Designing a nanobody against 5-dehydro-2-deoxygluconokinase

A glycine lay in the middle of the helix at this site on 5-dehydro-2-deoxygluconokinase from Enterobacterales, leaving bare backbone among larger side chains. The binder was a nanobody, and each mutant was made from and compared with the template, the best design up to that point. All structures and binding effects here were computed and would need testing in the laboratory.

Target sequence: MMSTQNSLDVVTLGEAMAMFVAAQTGDLAEVESFTKRIAGAELNVAIGLARLGLNVGWVSRIGNDSFGRFTLQQLAKEGVNAQRVTVDGRYPTGFQLKSKNTDGTDPSVEYFRKGSAASHLSTADFDRDYFAGARTCT

Starting nanobody: EVQLVESGGGLVQPGGSLRLSCTASGMISSLNFMGWYRQAPGNQRELAATILSSGSGYYADSVKGRFTISRDKNTVYLQMNSLKPEDTAVYYCHLLLMSEDGSSPQYWGQGTQVTVSS

Predicted complex (target, then binder):
Amino acid sequence: MMSTQNSLDVVTLGEAMAMFVAAQTGDLAEVESFTKRIAGAELNVAIGLARLGLNVGWVSRIGNDSFGRFTLQQLAKEGVNAQRVTVDGRYPTGFQLKSKNTDGTDPSVEYFRKGSAASHLSTADFDRDYFAGARTCT
Amino acid sequence: EVQLVESGGGLVQPGGSLRLSCTASGMISSLNFMGWYRQAPGNQRELAATILSSGSGYYADSVKGRFTISRDKNTVYLQMNSLKPEDTAVYYCHLLLMSEDGSSPQYWGQGTQVTVSS
Repeated sequence: MMSTQNSLDVVTLGEAMAMFVAAQTGDLAEVESFTKRIAGAELNVAIGLARLGLNVGWVSRIGNDSFGRFTLQQLAKEGVNAQRVTVDGRYPTGFQLKSKNTDGTDPSVEYFRKGSAASHLSTADFDRDYFAGARTCT
Repeated sequence: EVQLVESGGGLVQPGGSLRLSCTASGMISSLNFMGWYRQAPGNQRELAATILSSGSGYYADSVKGRFTISRDKNTVYLQMNSLKPEDTAVYYCHLLLMSEDGSSPQYWGQGTQVTVSS
């Protein structure tokens, strides 16, 4: 196929994090096991739209690390276009710990994203051709 | 369990308008999309429009500029203007929940017939 023209319905931009969800209730300092999930508000929107059948792109910066690879694997699995995800080897991919509550109250979350690759997103990460090809940006 | 209660639909002449509505029961606080898929006879069900819980709407090319999706909490509305015979289909209300555990359960309404005919 010689055509490189792809039509994206939506492009989103935001931070991805690895999220470690506690397997036991209690203080996060005492929890010994976690389930790893992908997190990020804009990334979750992108994944949802892709599952609905839209052609979706996502723009971010990730570290050259296992959490960055995990993010790329999740994007590929979900069919989200990652052509404008920059691997920035200077900074890590962020992560978070999320507690497990038994009473329906909001879980506590501890973020480890200060200085993350995504915290360095700037106007330089806005590729006009990529965004101009999309029908909607969020 | 979440249930979708939809209304609207009917018979309309080409160029006419209809308004669909759908309410999700069961109180939904998670990030979600509500909207409509449609299925004409002999065709696969296709997304017509969907709207994020925060208010951004997304449209298939075939309806963009003619249909407007909006929502008020758990009630979603589809304003269908400039209707064409090719818009004739069963319209299904649809909900995609984006649960924090990574699951994304989907729920479907019973469907409402829209017929555009002279």

Numbering runs sequentially along each chain rather than by an antibody scheme, and every edit is in the nanobody.

Mutant 1. Leu96→Gln, in CDR3, was predicted to impair binding. Leucine had rested against that glycine, the target's Gly48, and against target Leu52. Glutamine kept only the Leu52 contact, suggesting that its polar amide covered this patch less well.

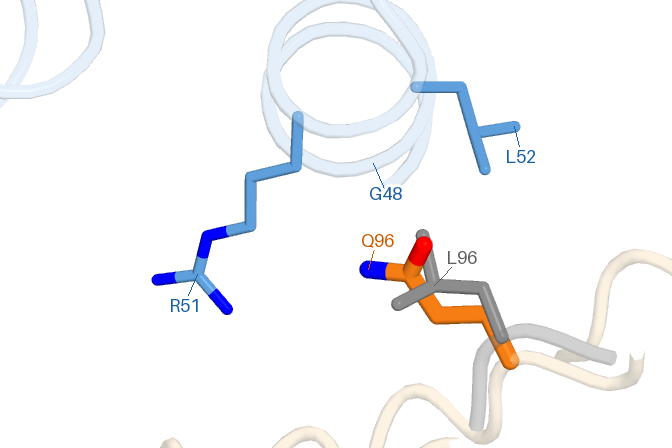
Leu96→Gln near target Gly48, Arg51 and Leu52, with the old side chain gray, the new one orange and target residues blue. The close-ups each come from a single predicted structure, whose polar contacts are dashed; only those that persist from model to model count as bonds in the text.

Mutant 2. Thr50→Met, in CDR2, together with Leu96→Gln gave a far poorer predicted binder. Both original residues had touched target Leu52, and the mutant could not be placed reliably on the target. Since Gln96 alone had cost less, the longer methionine probably added crowding.

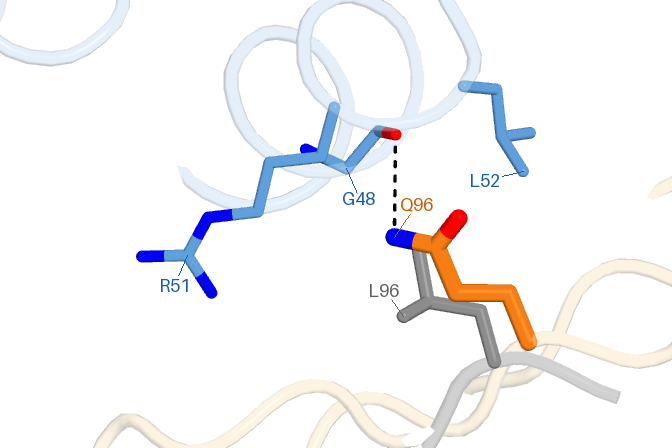
Leu96→Gln beside target Gly48, Arg51 and Leu52.

Mutant 3. Phe33→Tyr in CDR1 and Met98→Gly in CDR3 were together strongly disfavored by the calculation. Phe33 had covered target Val45, Gly48, Leu49 and Leu52, while Met98 lay against target Ile47 and Gly48. No dependable bound arrangement emerged, and either the added hydroxyl or the missing side chain could have been responsible.

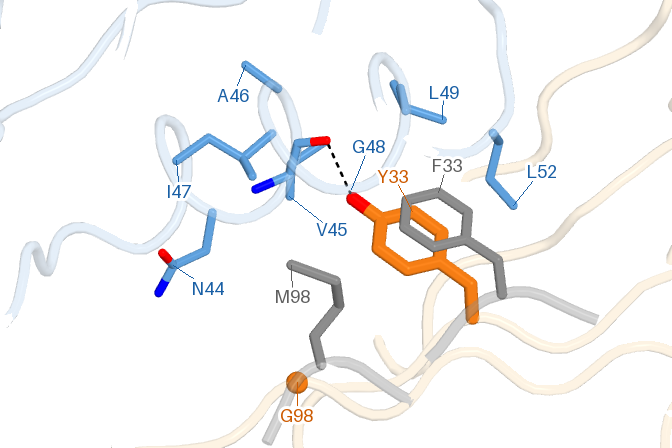
Phe33→Tyr and Met98→Gly along the target helix from Asn44 to Leu52.

Mutant 4. With Tyr58→Thr in CDR2 and Glu100→Ile in CDR3, the predicted effect was strongly negative. Tyrosine had spanned target Val10, Leu49, Leu54, Thr136 and Thr138, and glutamate had formed a salt bridge with target Lys98. The pair removed both a broad ring and a charge, leaving the binding position uncertain and the blame unassigned.

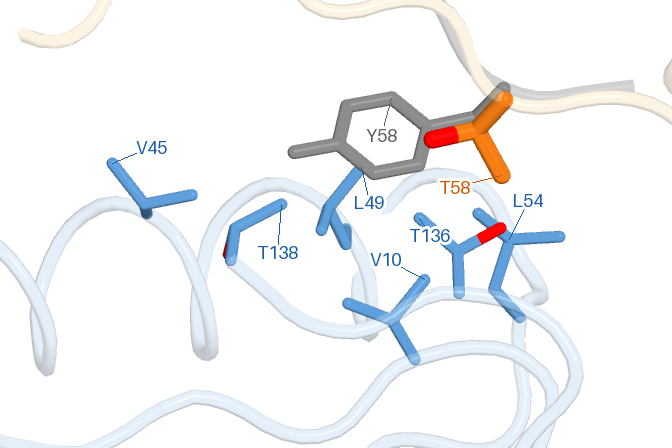
Tyr58→Thr among target Val10, Leu49, Leu54, Thr136 and Thr138.

Mutant 5. The Phe33→Trp mutant was predicted to bind more weakly. Tryptophan reached the same helix residues as phenylalanine, but the nanobody's Leu52 lost target Val45 and its Tyr58 lost target Thr136. The larger ring may have pushed its neighbors away from the surface.

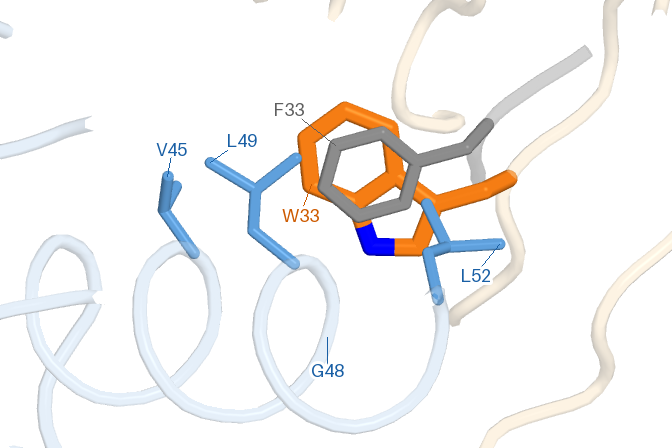
Phe33→Trp against target Val45, Gly48, Leu49 and Leu52.

Mutant 6. Tyr58→Ile with Asp101→Leu, in CDR3, left predicted binding about the same, and the template was kept. Isoleucine retained only target Val10 from the tyrosine's patch. Position 101 grazed target Arg37 both before and after, and the nanobody's Glu100 gained contact with target Met19. A smaller hydrophobic residue thus seemed tolerable at 58, although the other edit may have offset a loss.

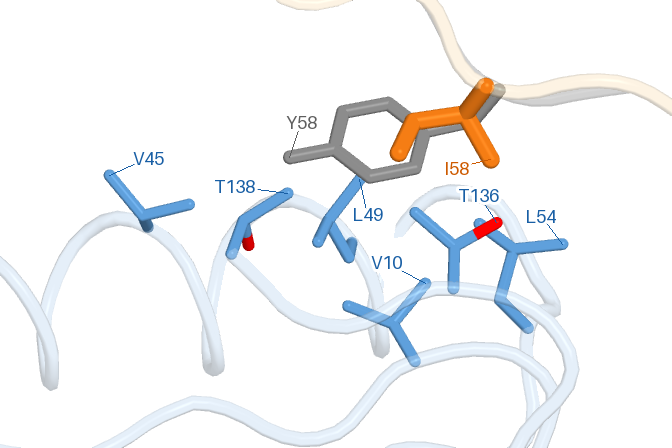
Tyr58→Ile near target Val10, Leu49, Leu54, Thr136 and Thr138.

Mutant 7. Combining Phe33→Ala with Ser56→Asn, in CDR2, was predicted to impair binding severely. The mutant found no trustworthy position on the target. Ser56 had made no lasting contact, so the likelier cause was removal of the phenyl ring from the target helix.

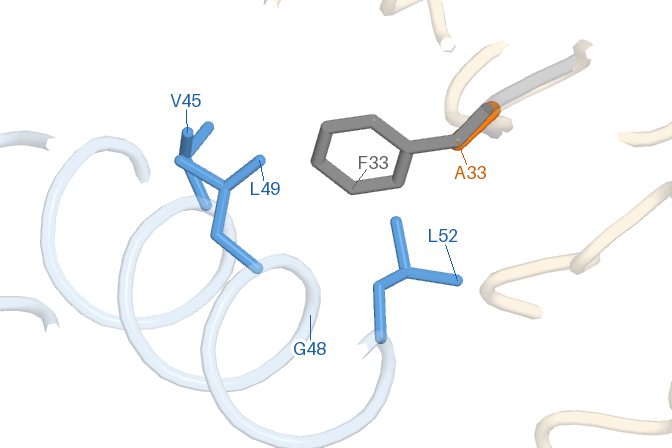
Phe33→Ala, laid onto the earlier design's pose, with target Val45, Gly48, Leu49 and Leu52.

Mutant 8. Leu96→Trp produced a much poorer predicted binder. Leucine had fitted against target Gly48 and Leu52, whereas the tryptophan mutant could not be docked with confidence. The space there was probably too tight for a rigid double ring.

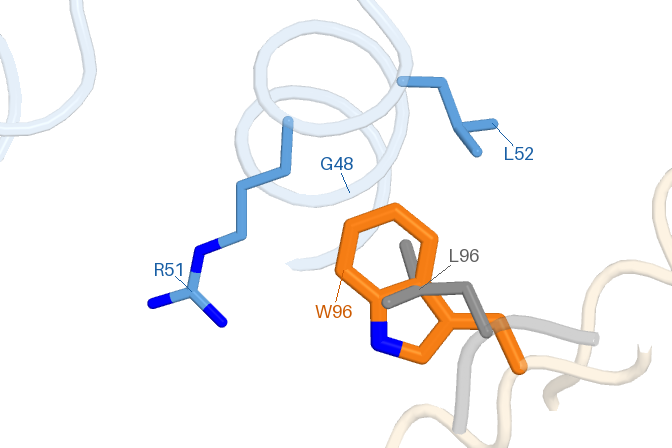
Leu96→Trp beside target Gly48, Arg51 and Leu52.

Mutant 9. Ser56→Asn alone was predicted to improve binding, and this mutant became the template. Where serine had no steady partner, the longer asparagine just reached target Thr138. So faint a contact hardly explained the gain, but the result pointed further to Ala33 as the problem in mutant 7.

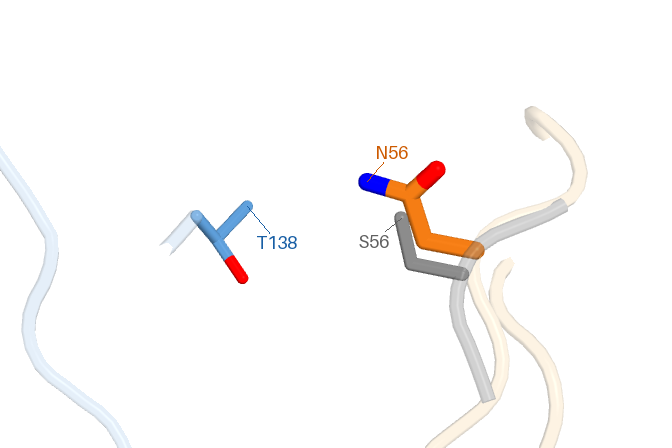
Ser56→Asn next to target Thr138.

Mutant 10. Leu96→Gln with Ser104→Trp, in CDR3, was favored by the calculation, and both edits joined Asn56 in the template. Serine had touched and hydrogen-bonded to target Arg51. Tryptophan gave up that bond but spread across target Asn44, Ile47, Gly48 and Arg51. Gln96 stayed against target Leu52 and now hydrogen-bonded to the backbone of Gly48. The nanobody's Met98 shifted from target Ile47 and Gly48 to Asn44, and its Lys64 came near the similarly charged target Arg135. Broader coverage of the helix plausibly helped, but Trp104 was never tested alone, so the gain belonged to the pair.

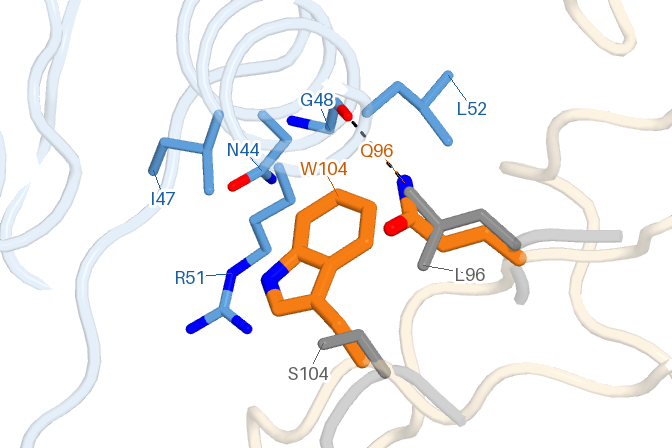
Ser104→Trp and Leu96→Gln with target Asn44, Ile47, Gly48, Arg51 and Leu52.

Mutant 11. For Phe33→Tyr alone, the predicted effect was sharply negative. Phenylalanine had sat against target Gly48, Leu49 and Leu52, and with tyrosine no reliable complex was found. The only difference was a hydroxyl, which probably lacked room or a hydrogen-bond partner on this nonpolar surface.

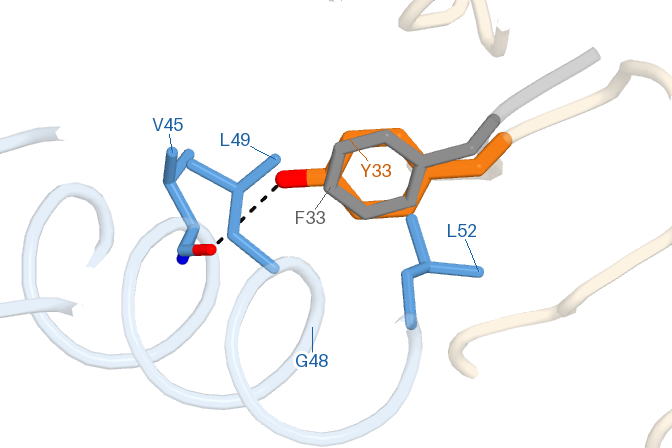
Phe33→Tyr facing target Val45, Gly48, Leu49 and Leu52.

Mutant 12. Met98→Tyr gave a better predicted binder and was carried into the template. Both side chains lay against target Asn44, but the nanobody's Glu100 now also nestled against target Met19 and Lys98. The stiffer ring may have settled CDR3 into a closer fit, helping indirectly.

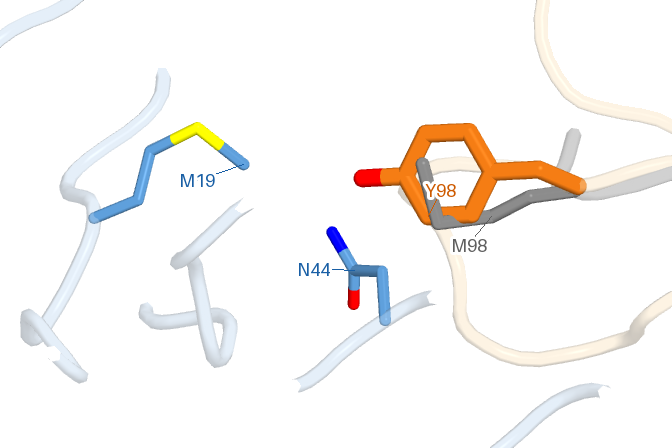
Met98→Tyr near target Met19 and Asn44.

Mutant 13. The reversal Gln96→Leu, paired with Glu100→Thr, was disfavored by the calculation. Leucine traded the hydrogen bond to target Gly48 for nonpolar contact. Glutamate had touched target Met19 and Lys98, formed a salt bridge with Lys98 and made a backbone hydrogen bond to Arg37. Threonine offered only a backbone hydrogen bond to Lys98. Elsewhere, the nanobody's Tyr37 gained packing with target Leu52 and its Tyr98 hydrogen-bonded to target Asn44, while its Leu47 lost target Leu54.

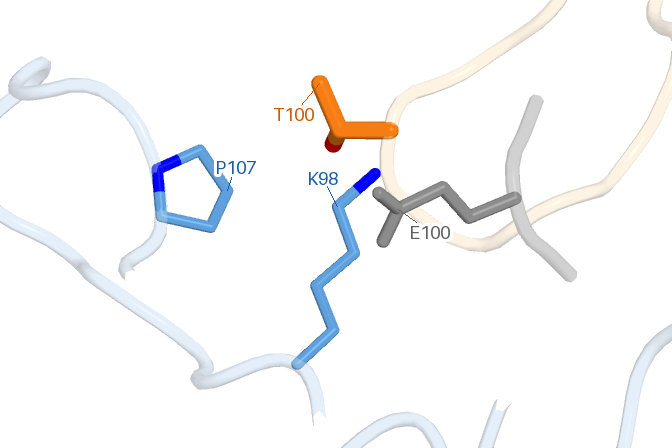
Glu100→Thr near target Lys98 and Pro107, with the old binder laid onto the new pose.

Mutant 14. Tyr58→Arg was predicted to bind far more weakly. Tyrosine had covered target Val10, Leu49 and Leu54, and the arginine mutant had no well-defined binding position. A charged group likely suited this greasy patch poorly, consistent with the milder outcome of the isoleucine-containing mutant.

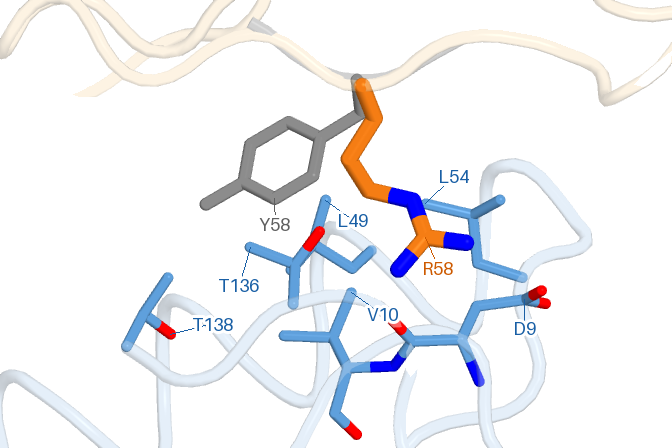
Tyr58→Arg, laid onto the earlier design's pose, near target Asp9, Val10, Leu49, Leu54, Thr136 and Thr138.

Mutant 15. Glu100→Thr alone was predicted to impair binding greatly. Again a backbone hydrogen bond to target Lys98 replaced the salt bridge and the other contacts, suggesting that glutamate's reach and charge mattered. Mutant 13 had lost less, so Leu96 may have cushioned this edit, and Gln96 could not be assumed superior to leucine.

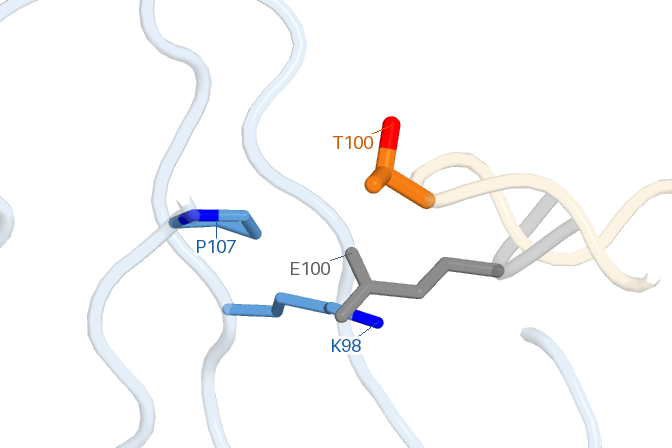
Glu100→Thr beside target Lys98 and Pro107, with the old binder laid onto the new pose.

Mutant 16. Pro105→Ser, in CDR3, made a poorer predicted binder. Neither residue contacted the target steadily, yet the nanobody's Glu100 lost its packing against target Met19 and Lys98, and its Leu47 lost target Leu54. New contacts, including hydrogen bonds to target Asn44 and Lys98, did not compensate. Proline restricts the backbone and may have held the loop in shape.

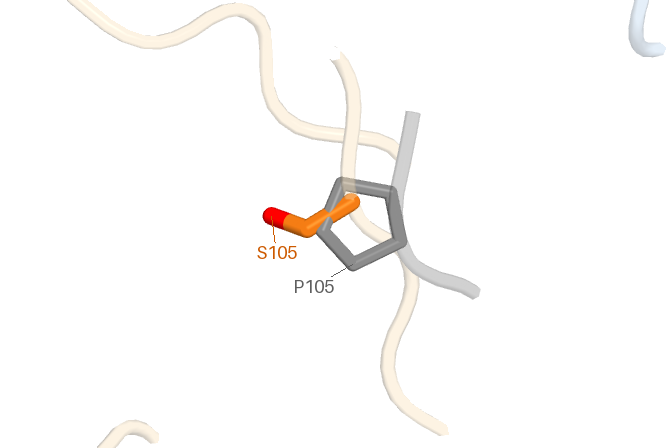
Pro105→Ser, with no target residue close enough to be drawn.

Mutant 17. Asn56→Thr with Gly102→Glu, in CDR3, left predicted binding essentially unchanged, so neither was adopted. Threonine brushed target Thr138 much as asparagine had. Glutamate kept the glycine's backbone hydrogen bond to target Arg51, while adding contact with target Arg37 and a salt bridge to Lys77.

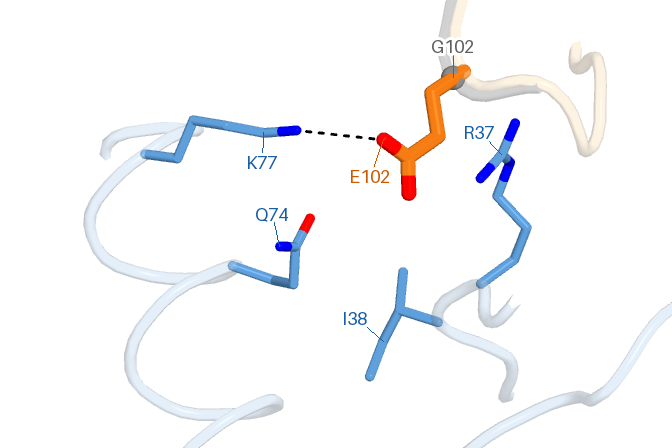
Gly102→Glu among target Arg37, Ile38, Gln74 and Lys77.

Mutant 18. Gly102→Glu alone was neither favored nor disfavored by the calculation, and the template stood. The bond to target Arg51 persisted, and the same Arg37 contact and Lys77 salt bridge appeared. Their benefit may have been cancelled by the cost of stripping water from the charges and restraining a flexible side chain.

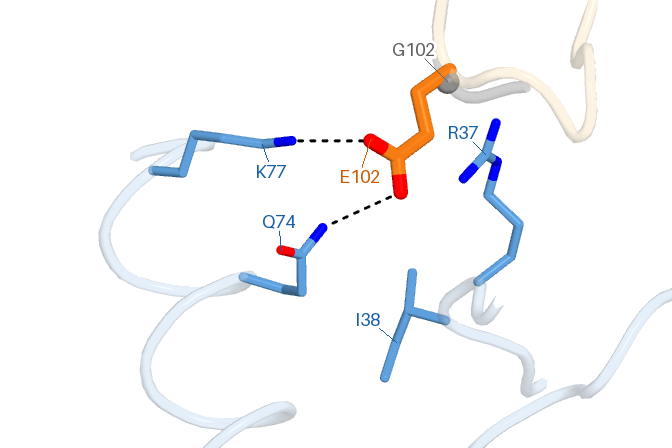
Gly102→Glu with target Arg37, Ile38, Gln74 and Lys77.

The best design overall was mutant 12, carrying Ser56→Asn, Leu96→Gln, Met98→Tyr and Ser104→Trp. It was a far better predicted binder than the starting nanobody, and its interface was modelled with confidence.

Final nanobody: EVQLVESGGGLVQPGGSLRLSCTASGMISSLNFMGWYRQAPGNQRELAATILSSGNGYYADSVKGRFTISRDKNTVYLQMNSLKPEDTAVYYCHLQLYSEDGSWPQYWGQGTQVTVSS

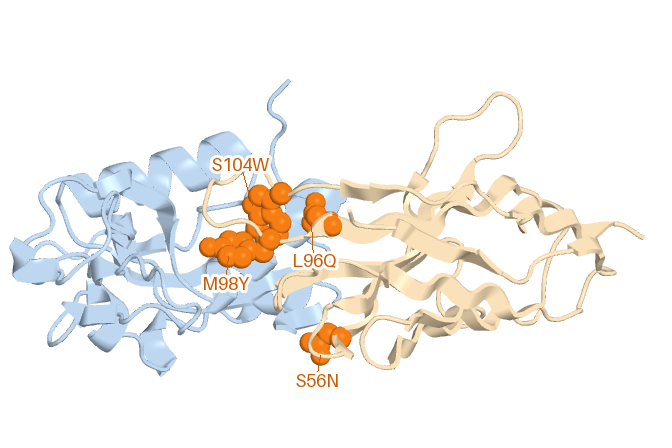
The whole final complex, with the target pale blue, the nanobody pale orange and side chains that differ from the start as orange spheres.

The predictions favored close coverage of the target helix around Gly48 and Leu52. In the nanobody, that meant phenylalanine at 33, a compact threonine at 50 and a medium-sized residue at 96, with Gln96 and Trp104 favored as a pair. Tyrosine at 98 suited target Asn44, and a hydrophobic side chain at 58 suited the patch around target Val10. Glutamate at 100 supplied a long, acidic partner for target Lys98, with Pro105 apparently supporting its loop. Asn56 was preferred to serine for unclear reasons. Unedited framework contacts completed the interface: the nanobody's Tyr37 with the backbone of target Leu52, its Leu47 with target Leu54, and its Asp61 with target Arg135.

The calculations argued against a hydroxyl or a change of size at 33, extra bulk at 50 or 96, a positive charge at 58, and loss of Glu100 or Pro105. An added salt bridge from position 102 brought no predicted gain.